Edits to a nanobody directed at ribosomal N-acetyltransferase YdaF

Target, YdaF: MEPTTLTTRRLLLRPFGPQDTYKVHAACQDPDIQRWTVIPSPYRLTDAELFIAKLAPAGWRDDSAYSFALVLPETGTLVGALSIDRRSRPGTYEVGYWSTKEHRGRGYVTEAVLGSARWAFSALRADRLEWRAEIGNLASRAVALRAGFRLEGDQRSGLLNKGVRRDAWTAALLPSDLGLPGAHPYLPERHAERPGTAPDSVR

Starting nanobody (VHH): DVQLVESGGGLVQPGGSLRLSCAASESGYFSYIAAWYRQGPGEQRELVAVITTGGTGVYADSVKGRFTISRDNAKNMVYLLMSNLRPEDTAVYYCNRYGDGPWGQGTQVTVSS

Predicted starting complex, target first:
């Protein structure tokens, strides 16, 4: 698809461009980004150049990955990155993200995840948006939970990062979790009918 | 851990061609993004080619038009077809998942008359 731009309350989610190269290179020097994400380590300027000039545009063009620079529209400040990656199962995508060290703890990435999820459920007709993180990545988990992802379990050996298999948390977000129509009929597992009386903790 | 085995290197004259192969011991290892890197004498390891999940090849400017990355997911293999080789392509070549991995032993490519 053609690259697109999204707007949230505080953010512009736009395609990466040449203006981002040095900012991405600088942000990705952060040991926490290198530790918890699959970006190259060490992260070189040539990695940023190739990503911005070639990989990100190619992902848009072949519909394999939709990468967004997260920016403050008033200043153009880069506060993070987010991608929506297509998975092999039809209608299934996975969100990945990082934030710059200086802009953490302000809810920017949560806001971006919600904005991009609404876009994925409408423009991409996504049925399911997945999230995975290595167990121990508490910052990423907090973002996913605040965005309304529902945990689905622990995957033993669920990730490979820097040559090492890691246990992963998994979660998903569905269109119905955001009050949006699904792209396809959805028959959830029938909720167990309430036992004769549901425990009533609010009265 | 995953074992990566690169092969197909050798001594070749300028203008020649080689086809590198990479096998991973774990099924599905290259199903998403796969890459080739190289490290020349006294140089840092550099990315030369990536194949996206969608099957699009992306190349460093130094090799564009001469190298072609491909993969066979059924065989869990990644390939690099190198043509019109130059002395500056002399390096040890490594396969990997982009931004991730152990490194294999690599395969030496030497371009010399």
């Amino acid at each position: 698809m053609e690259p697109t731009t999204l707007t949230t309350r505080r953010l512009l989610l736009r395609p990466f461009g040449p203006q981002d190269t040095y900012k991405v290179h600088a942000a990705c020097q952060d040991p926490d980004i290198q530790r918890w994400t699959v970006i190259p380590s060490p992260y070189r300027l040539t990695d940023a150049e190739l990503f911005i000039a070639k990989l990100a545009p190619a992902g848009w063009r072949d519909d394999s990955a939709y990468s967004f620079a997260l920016v403050l529209p008033e200043t153009g400040t880069l506060v993070g990155a987010l991608s929506i990656d297509r998975r092999s199962r039809p209608g299934t995508y996975e969100v990945g993200y990082w934030s710059t060290k200086e802009h953490r703890g302000r809810g920017y990435v949560t806001e971006a995840v919600l904005g991009s999820a609404r876009w994925a459920f409408s423009a991409l007709r996504a049925d399911r948006l997945e999230w995975r993180a290595e167990i121990g990545n508490l910052a990423s988990r907090a973002v996913a939970l605040r965005a309304g992802f529902r945990l689905e379990g622990d995957q033993r050996s669920g990730l490979l990062n820097k040559g090492v298999r890691r246990d992963a948390w998994t979660a998903a977000l569905l269109p119905s979790d955001l009050g949006l129509p699904g792209a396809h009929p959805y028959l959830p597992e029938r909720h167990a009918e309430r036992p004769g009386t549901a425990p009533d903790s609010v009265r | 851990d995953v074992q990566l085995v690169e092969s197909g290197g050798g001594l070749v004259q300028p203008g020649g061609s080689l086809r590198l192969s990479c096998a991973a011991s774990e099924s599905g290892y290259f199903s998403y993004i796969a890459a080739w890197y190289r490290q020349g004498p006294g140089e840092q390891r550099e990315l030369v080619a990536v194949i996206t999940t969608g099957g699009t090849g992306v190349y460093a400017d130094s090799v564009k038009g001469r190298f072609t990355i491909s993969r066979d997911n059924a065989k869990n293999m990644v390939y690099l077809l190198m043509s019109n080789l130059r002395p500056e392509d002399t390096a040890v070549y490594y396969c990997n998942r982009y931004g991730d991995g152990p490194w294999g032993q690599g395969t030496q490519v030497t371009v010399s008359s």

The site spans a helical stretch of the target from Asp47 to Asp62, loop residues near Pro40 and Arg87, and a strand and loop from Leu160 to Arg165. The nanobody initially sets CDR2 against the helical stretch, CDR1 against Arg87, Leu160 and Arg165, and CDR3 against Pro40, Leu55 and residues 160 to 163. Both chains are numbered sequentially, with no antibody numbering scheme. All structures and binding outcomes here are computed, and none is measured. Every edit is to the nanobody, and each mutant is built on and compared with the current lead, at first the starting design.

1. Y32Q in CDR1 leaves predicted affinity about unchanged. Tyr32 packs against the target's Arg87, whereas glutamine only grazes Arg87 and Ser88. The ring's contact therefore seems to contribute little in this setting, and the starting design remains the current lead.

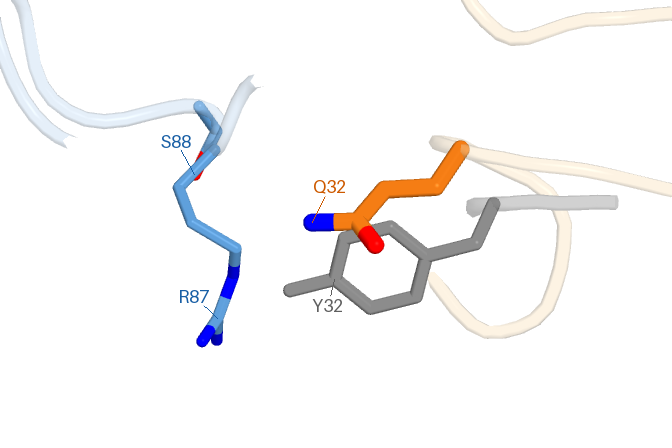
Y32Q beside target Arg87 and Ser88, with the old side chain gray, the new one orange and target residues blue, as in all close-ups. In every panel, a dashed line is a polar contact in that particular model; only those that persist from model to model count as bonds in the text.

2. Y98K in CDR3 is predicted to impair binding. Tyr98 rests on the target's Pro40 and Leu55, and with lysine the complex has no reliable modelled arrangement. A flexible, charged chain is probably a poor substitute for a broad ring against these nonpolar residues. Tyr98 stays.

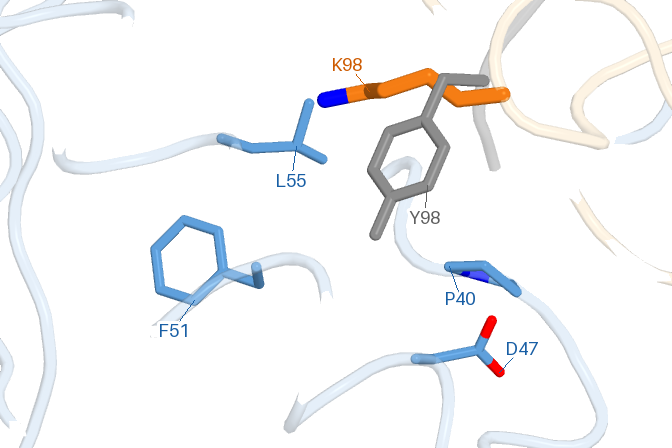
Y98K with target Pro40, Asp47, Phe51 and Leu55.

3. For V58Q in CDR2 with D100F in CDR3, the predicted effect is strongly negative. Val58 packs against the target's Lys54 and Leu55, while Asp100 contacts Asn161 and hydrogen-bonds to the Lys162 backbone. The mutant cannot be placed with confidence. Glutamine makes a greasy contact polar and phenylalanine has no hydrogen-bonding side chain, so either could be responsible. Neither is kept.

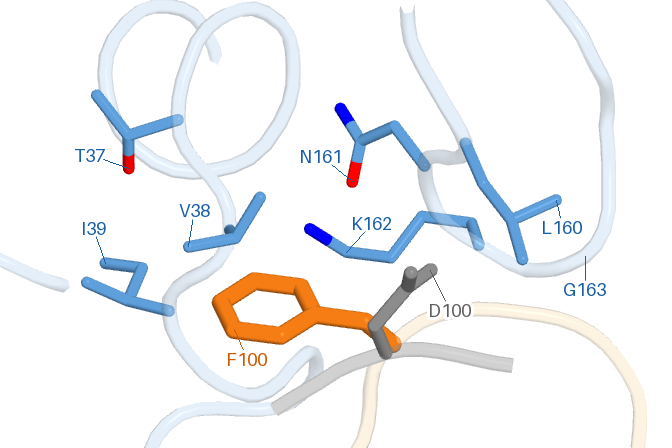
D100F overlaid on the earlier design's pose, near target Val38, Asn161 and Lys162.

4. With S31K in CDR1, predicted affinity rises. Ser31 has no steady contact, but lysine hydrogen-bonds to the target's Ser88, presumably because of its longer reach. The nanobody's Tyr32 also gains a hydrogen bond to Ser88, and its Asp100 gains one to the Asn161 backbone. This mutant becomes the current lead.

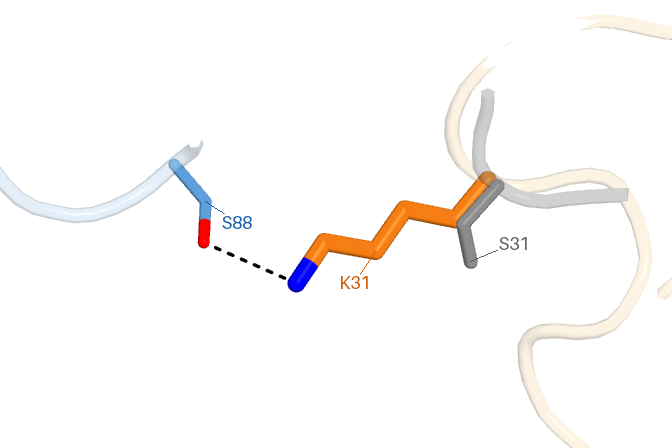
S31K with target Ser88.

5. G55D in CDR2 has a neutral predicted effect. Gly55 only brushes the target's Asp62, and the aspartate makes no lasting contact. The position appears to lie far enough out to tolerate an acid, and the current lead is unchanged.

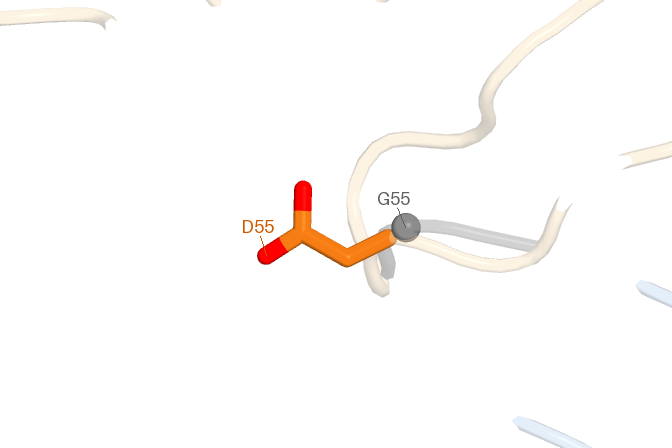
G55D, with no target residue close enough to be drawn.

6. Together, G54N and V58P in CDR2 are predicted to impair binding severely. Gly54 lies at the fringe of the target's Asp62, Ser64 and Arg86, and Val58 packs on Leu50, Lys54 and Leu55. No dependable pose emerges for the mutant. Proline may distort the backbone at this contact, or asparagine may not fit where glycine does. Both are dropped.

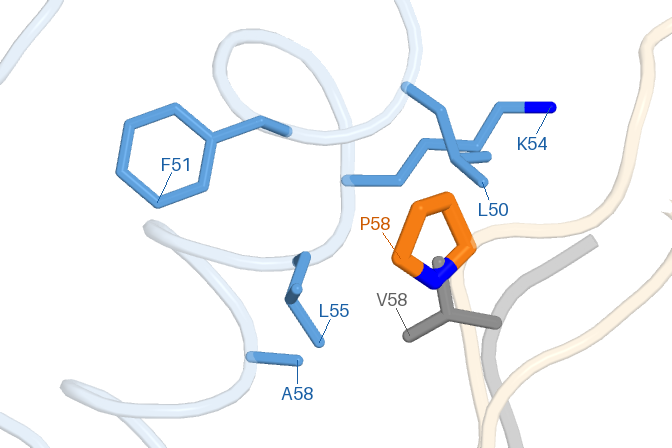
V58P overlaid on the earlier design's pose, near target Leu50, Lys54 and Leu55.

7. Predicted affinity falls sharply with Y98F and G101Y in CDR3, and the pair is discarded. In the current lead, Tyr98 covers the target's Pro40 and Leu55, and Gly101 makes a backbone-to-backbone hydrogen bond with Gly163. The mutant's placement is uncertain. Phenylalanine retains the ring, which makes added bulk at position 101 a plausible cause, although the missing hydroxyl could also matter.

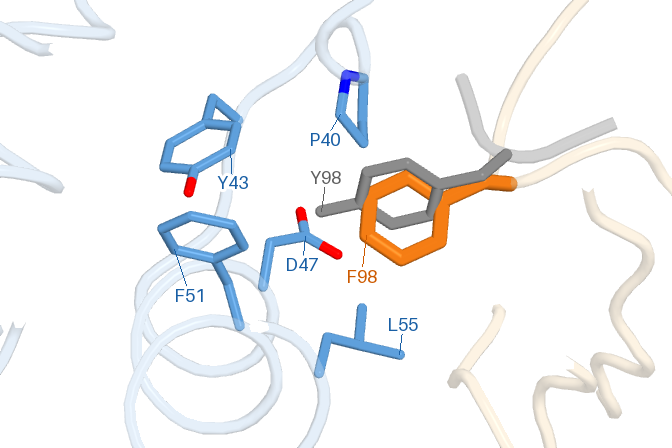
Y98F with target Pro40, Tyr43, Asp47, Phe51 and Leu55.

8. The CDR3 pair G99N and G101D has a large negative predicted effect. Gly99 lightly touches the target's Val38, Ile39, Pro40 and Lys162, while Gly101 bonds to the Gly163 backbone. The mutant yields no trustworthy pose. Replacing both glycines may crowd the loop or restrict its shape, and neither edit is carried forward.

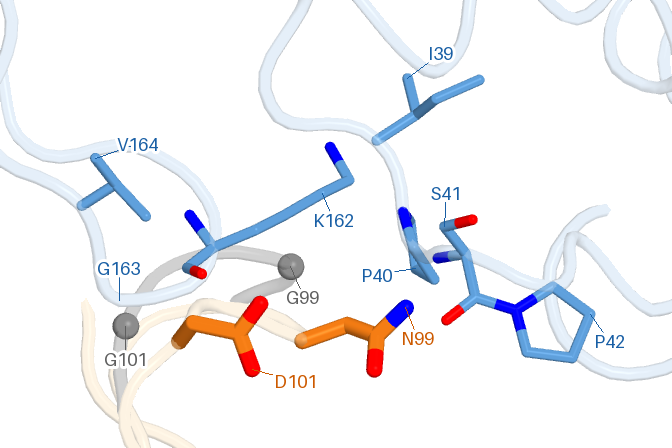
G99N and G101D overlaid on the earlier design's pose, near target Ile39, Pro40, Lys162 and Gly163.

9. When G54L in CDR2 joins G99R in CDR3, predicted affinity falls steeply. Both glycines skim the target, Gly54 near Asp62, Ser64 and Arg86, and Gly99 near Val38 to Pro40 and Lys162. The model no longer settles on a binding arrangement, perhaps because one or both side chains are too large for the space. The current lead stands.

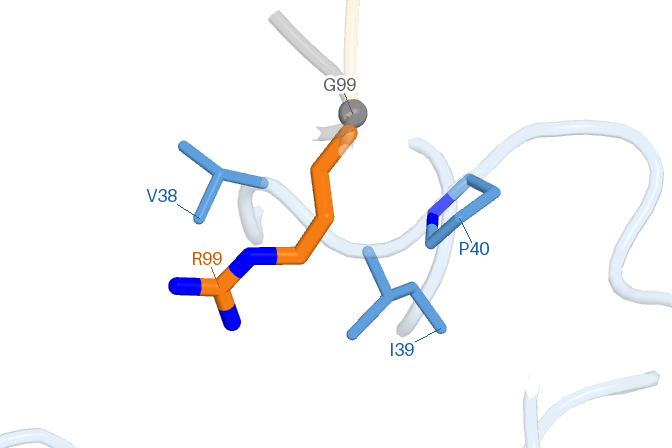
G99R with target Val38, Ile39 and Pro40.

10. Y29L in CDR1 plus Y98T in CDR3 is predicted to impair binding greatly. Tyr29 packs on the target's Leu160 and Tyr98 on Pro40 and Leu55, and without these rings the pose is unresolved. The result agrees with Y98K in suggesting that Tyr98 matters, but Y29L may share the cost. Neither is retained.

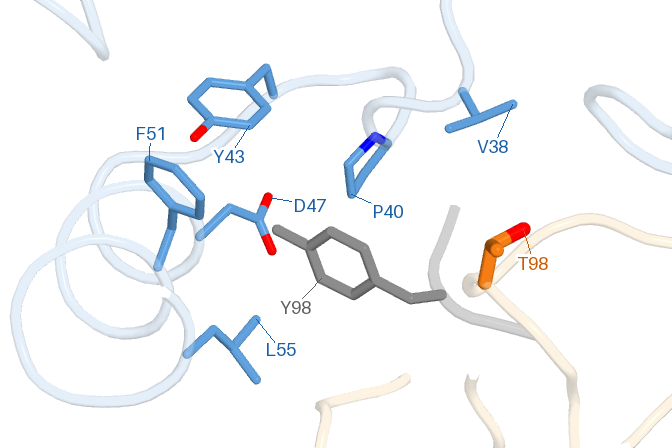
Y98T with target Val38, Pro40, Phe51 and Leu55.

11. For Y29F in CDR1 with G55D in CDR2, the predicted effect is strongly positive. Phe29 packs on the target's Leu160 as tyrosine does, and Asp55, like glycine, only grazes Asp62. In CDR3, Asp100 trades its hydrogen bonds to the Asn161 and Lys162 backbone for a backbone-to-backbone bond with Lys162, and Gly101 loses its bond to Gly163. These contacts do not explain so large a gain. Since G55D alone is neutral, the likely source is Y29F, whose less polar ring may suit leucine, or the two edits in combination. Both enter the current lead.

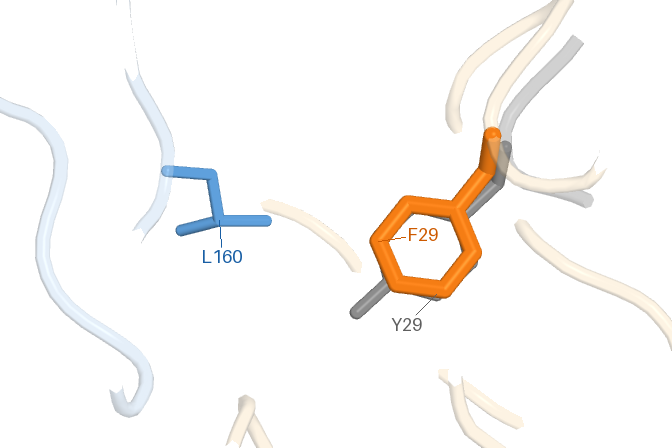
Y29F with target Leu160.

12. Predicted affinity falls with V58I in CDR2. Valine packs on the target's Leu50, Lys54 and Leu55, whereas isoleucine keeps the latter two and exchanges Leu50 for Ala58. Both side chains are nonpolar and branched, so this patch appears sensitive to size and shape. Val58 stays.

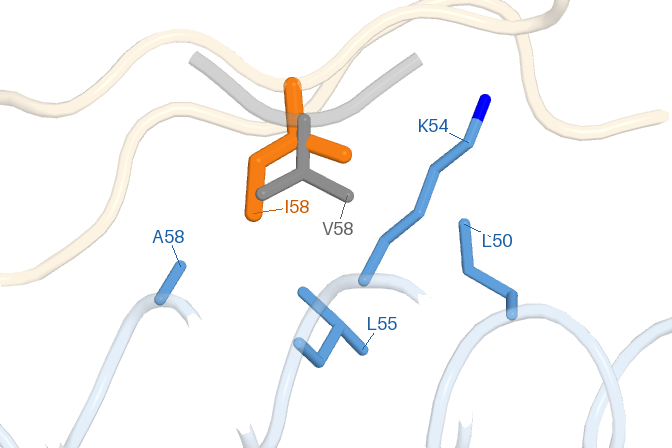
V58I with target Leu50, Lys54, Leu55 and Ala58.

13. D55S in CDR2 with G101R in CDR3 has a strongly negative predicted effect. Position 55 remains in marginal contact with the target's Asp62. Gly101 only skims Lys162 and Gly163, whereas arginine packs on Lys162 and hydrogen-bonds to the backbone of both. Meanwhile, the nanobody's Asp100 loses its backbone bond to Lys162. The added contacts do not account for the decline; like charges side by side or a strained loop might, though D55S is not excluded. Both edits are set aside.

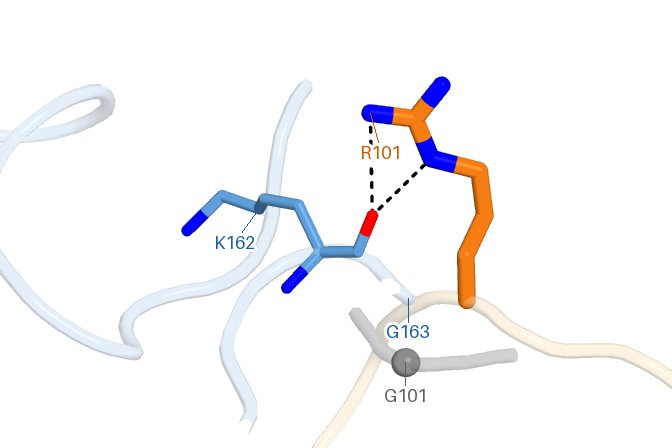
G101R with target Lys162 and Gly163.

14. Y32H in CDR1 and Y59P in CDR2 are together predicted to impair binding heavily. His32 loses the tyrosine's packing on the target's Arg87, and Pro59 loses the backbone hydrogen bond to Lys54. Elsewhere, the nanobody's Lys31 gives up its bond to Ser88 and Gln44 its packing on Arg44, while Thr56 gains contact with Ala58. Because Y32Q is tolerated in the starting design, the backbone-constraining proline is the likelier cause, but it is not tested alone. The current lead is retained.

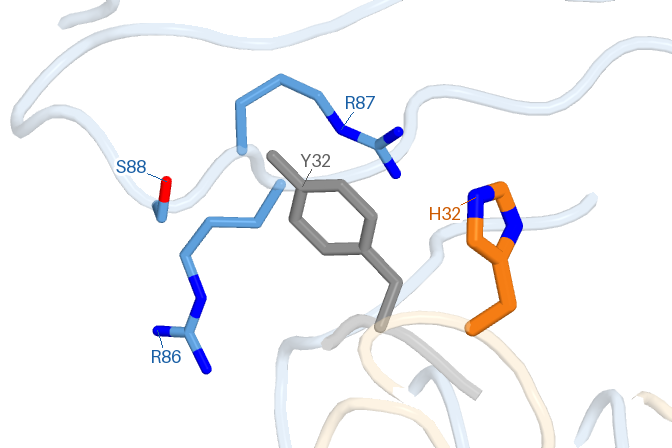
Y32H with target Arg86, Arg87 and Ser88.

15. T53N in CDR2 with G99T in CDR3 is predicted to improve binding. Thr53 only brushes the target's Ser64 and Arg86, but asparagine hydrogen-bonds to the Arg86 backbone. Thr99 turns glycine's glancing contact into a hydrogen bond with the Val38 backbone and packing on Ile39 and Pro40, a role suited to its hydroxyl and methyl groups. The nanobody's Tyr32 gains packing and a backbone bond at Ser88, and Asp100 bonds to the Gly163 backbone. Hydrogen bonds from its Gln44 to Arg44 and from its Arg97 to Leu160 are lost. The edits' shares cannot be separated, and both are kept.

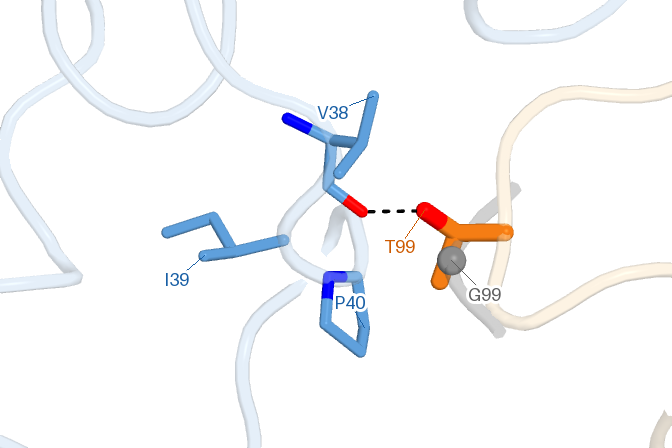
G99T with target Val38, Ile39 and Pro40.

Mutant 15 is the best design overall, carrying Y29F, S31K, T53N, G55D and G99T. Its predicted affinity is far above that of the starting design, and its interface is modelled with confidence.

Final nanobody: DVQLVESGGGLVQPGGSLRLSCAASESGFFKYIAAWYRQGPGEQRELVAVITNGDTGVYADSVKGRFTISRDNAKNMVYLLMSNLRPEDTAVYYCNRYTDGPWGQGTQVTVSS

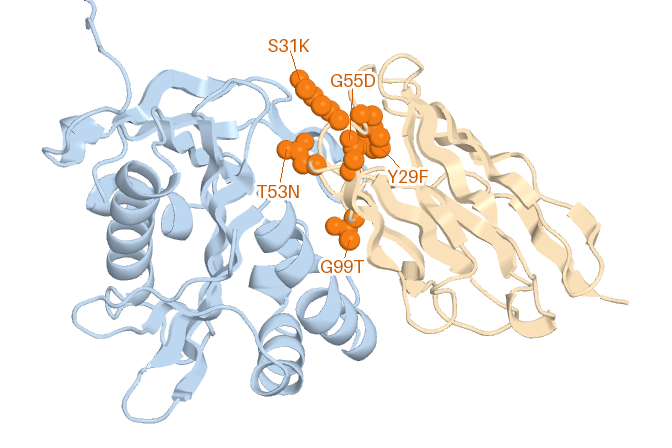
The final complex, with the target pale blue, the nanobody pale orange and side chains that differ from the start as orange spheres.

Against this target, the predictions favor well-fitted nonpolar contacts: nanobody Tyr98 on the target's Pro40 and Leu55, Val58 on Lys54 and Leu55, and Phe29 on Leu160. Around these they favor polar groups that reach a partner, with Lys31 bonding to Ser88, Asn53 to the Arg86 backbone and the compact Thr99 to the Val38 backbone. The final model also pairs the backbone of nanobody Asp100 and Gly101 with the target's Lys162 to Gly163 loop. Its salt bridges from Glu26 to Arg165 and from Asp61 to Lys54 persist from the start, as do hydrogen bonds from Thr52 and Thr56 to Asp62, though no edit tests them.

The predictions disfavor lysine at nanobody position 98 and even the modest enlargement of Val58 to isoleucine. On the weaker evidence of paired edits, they also argue against replacing Gly54 or Gly101, putting proline at 58 or 59, and adding large side chains at 99 or 100.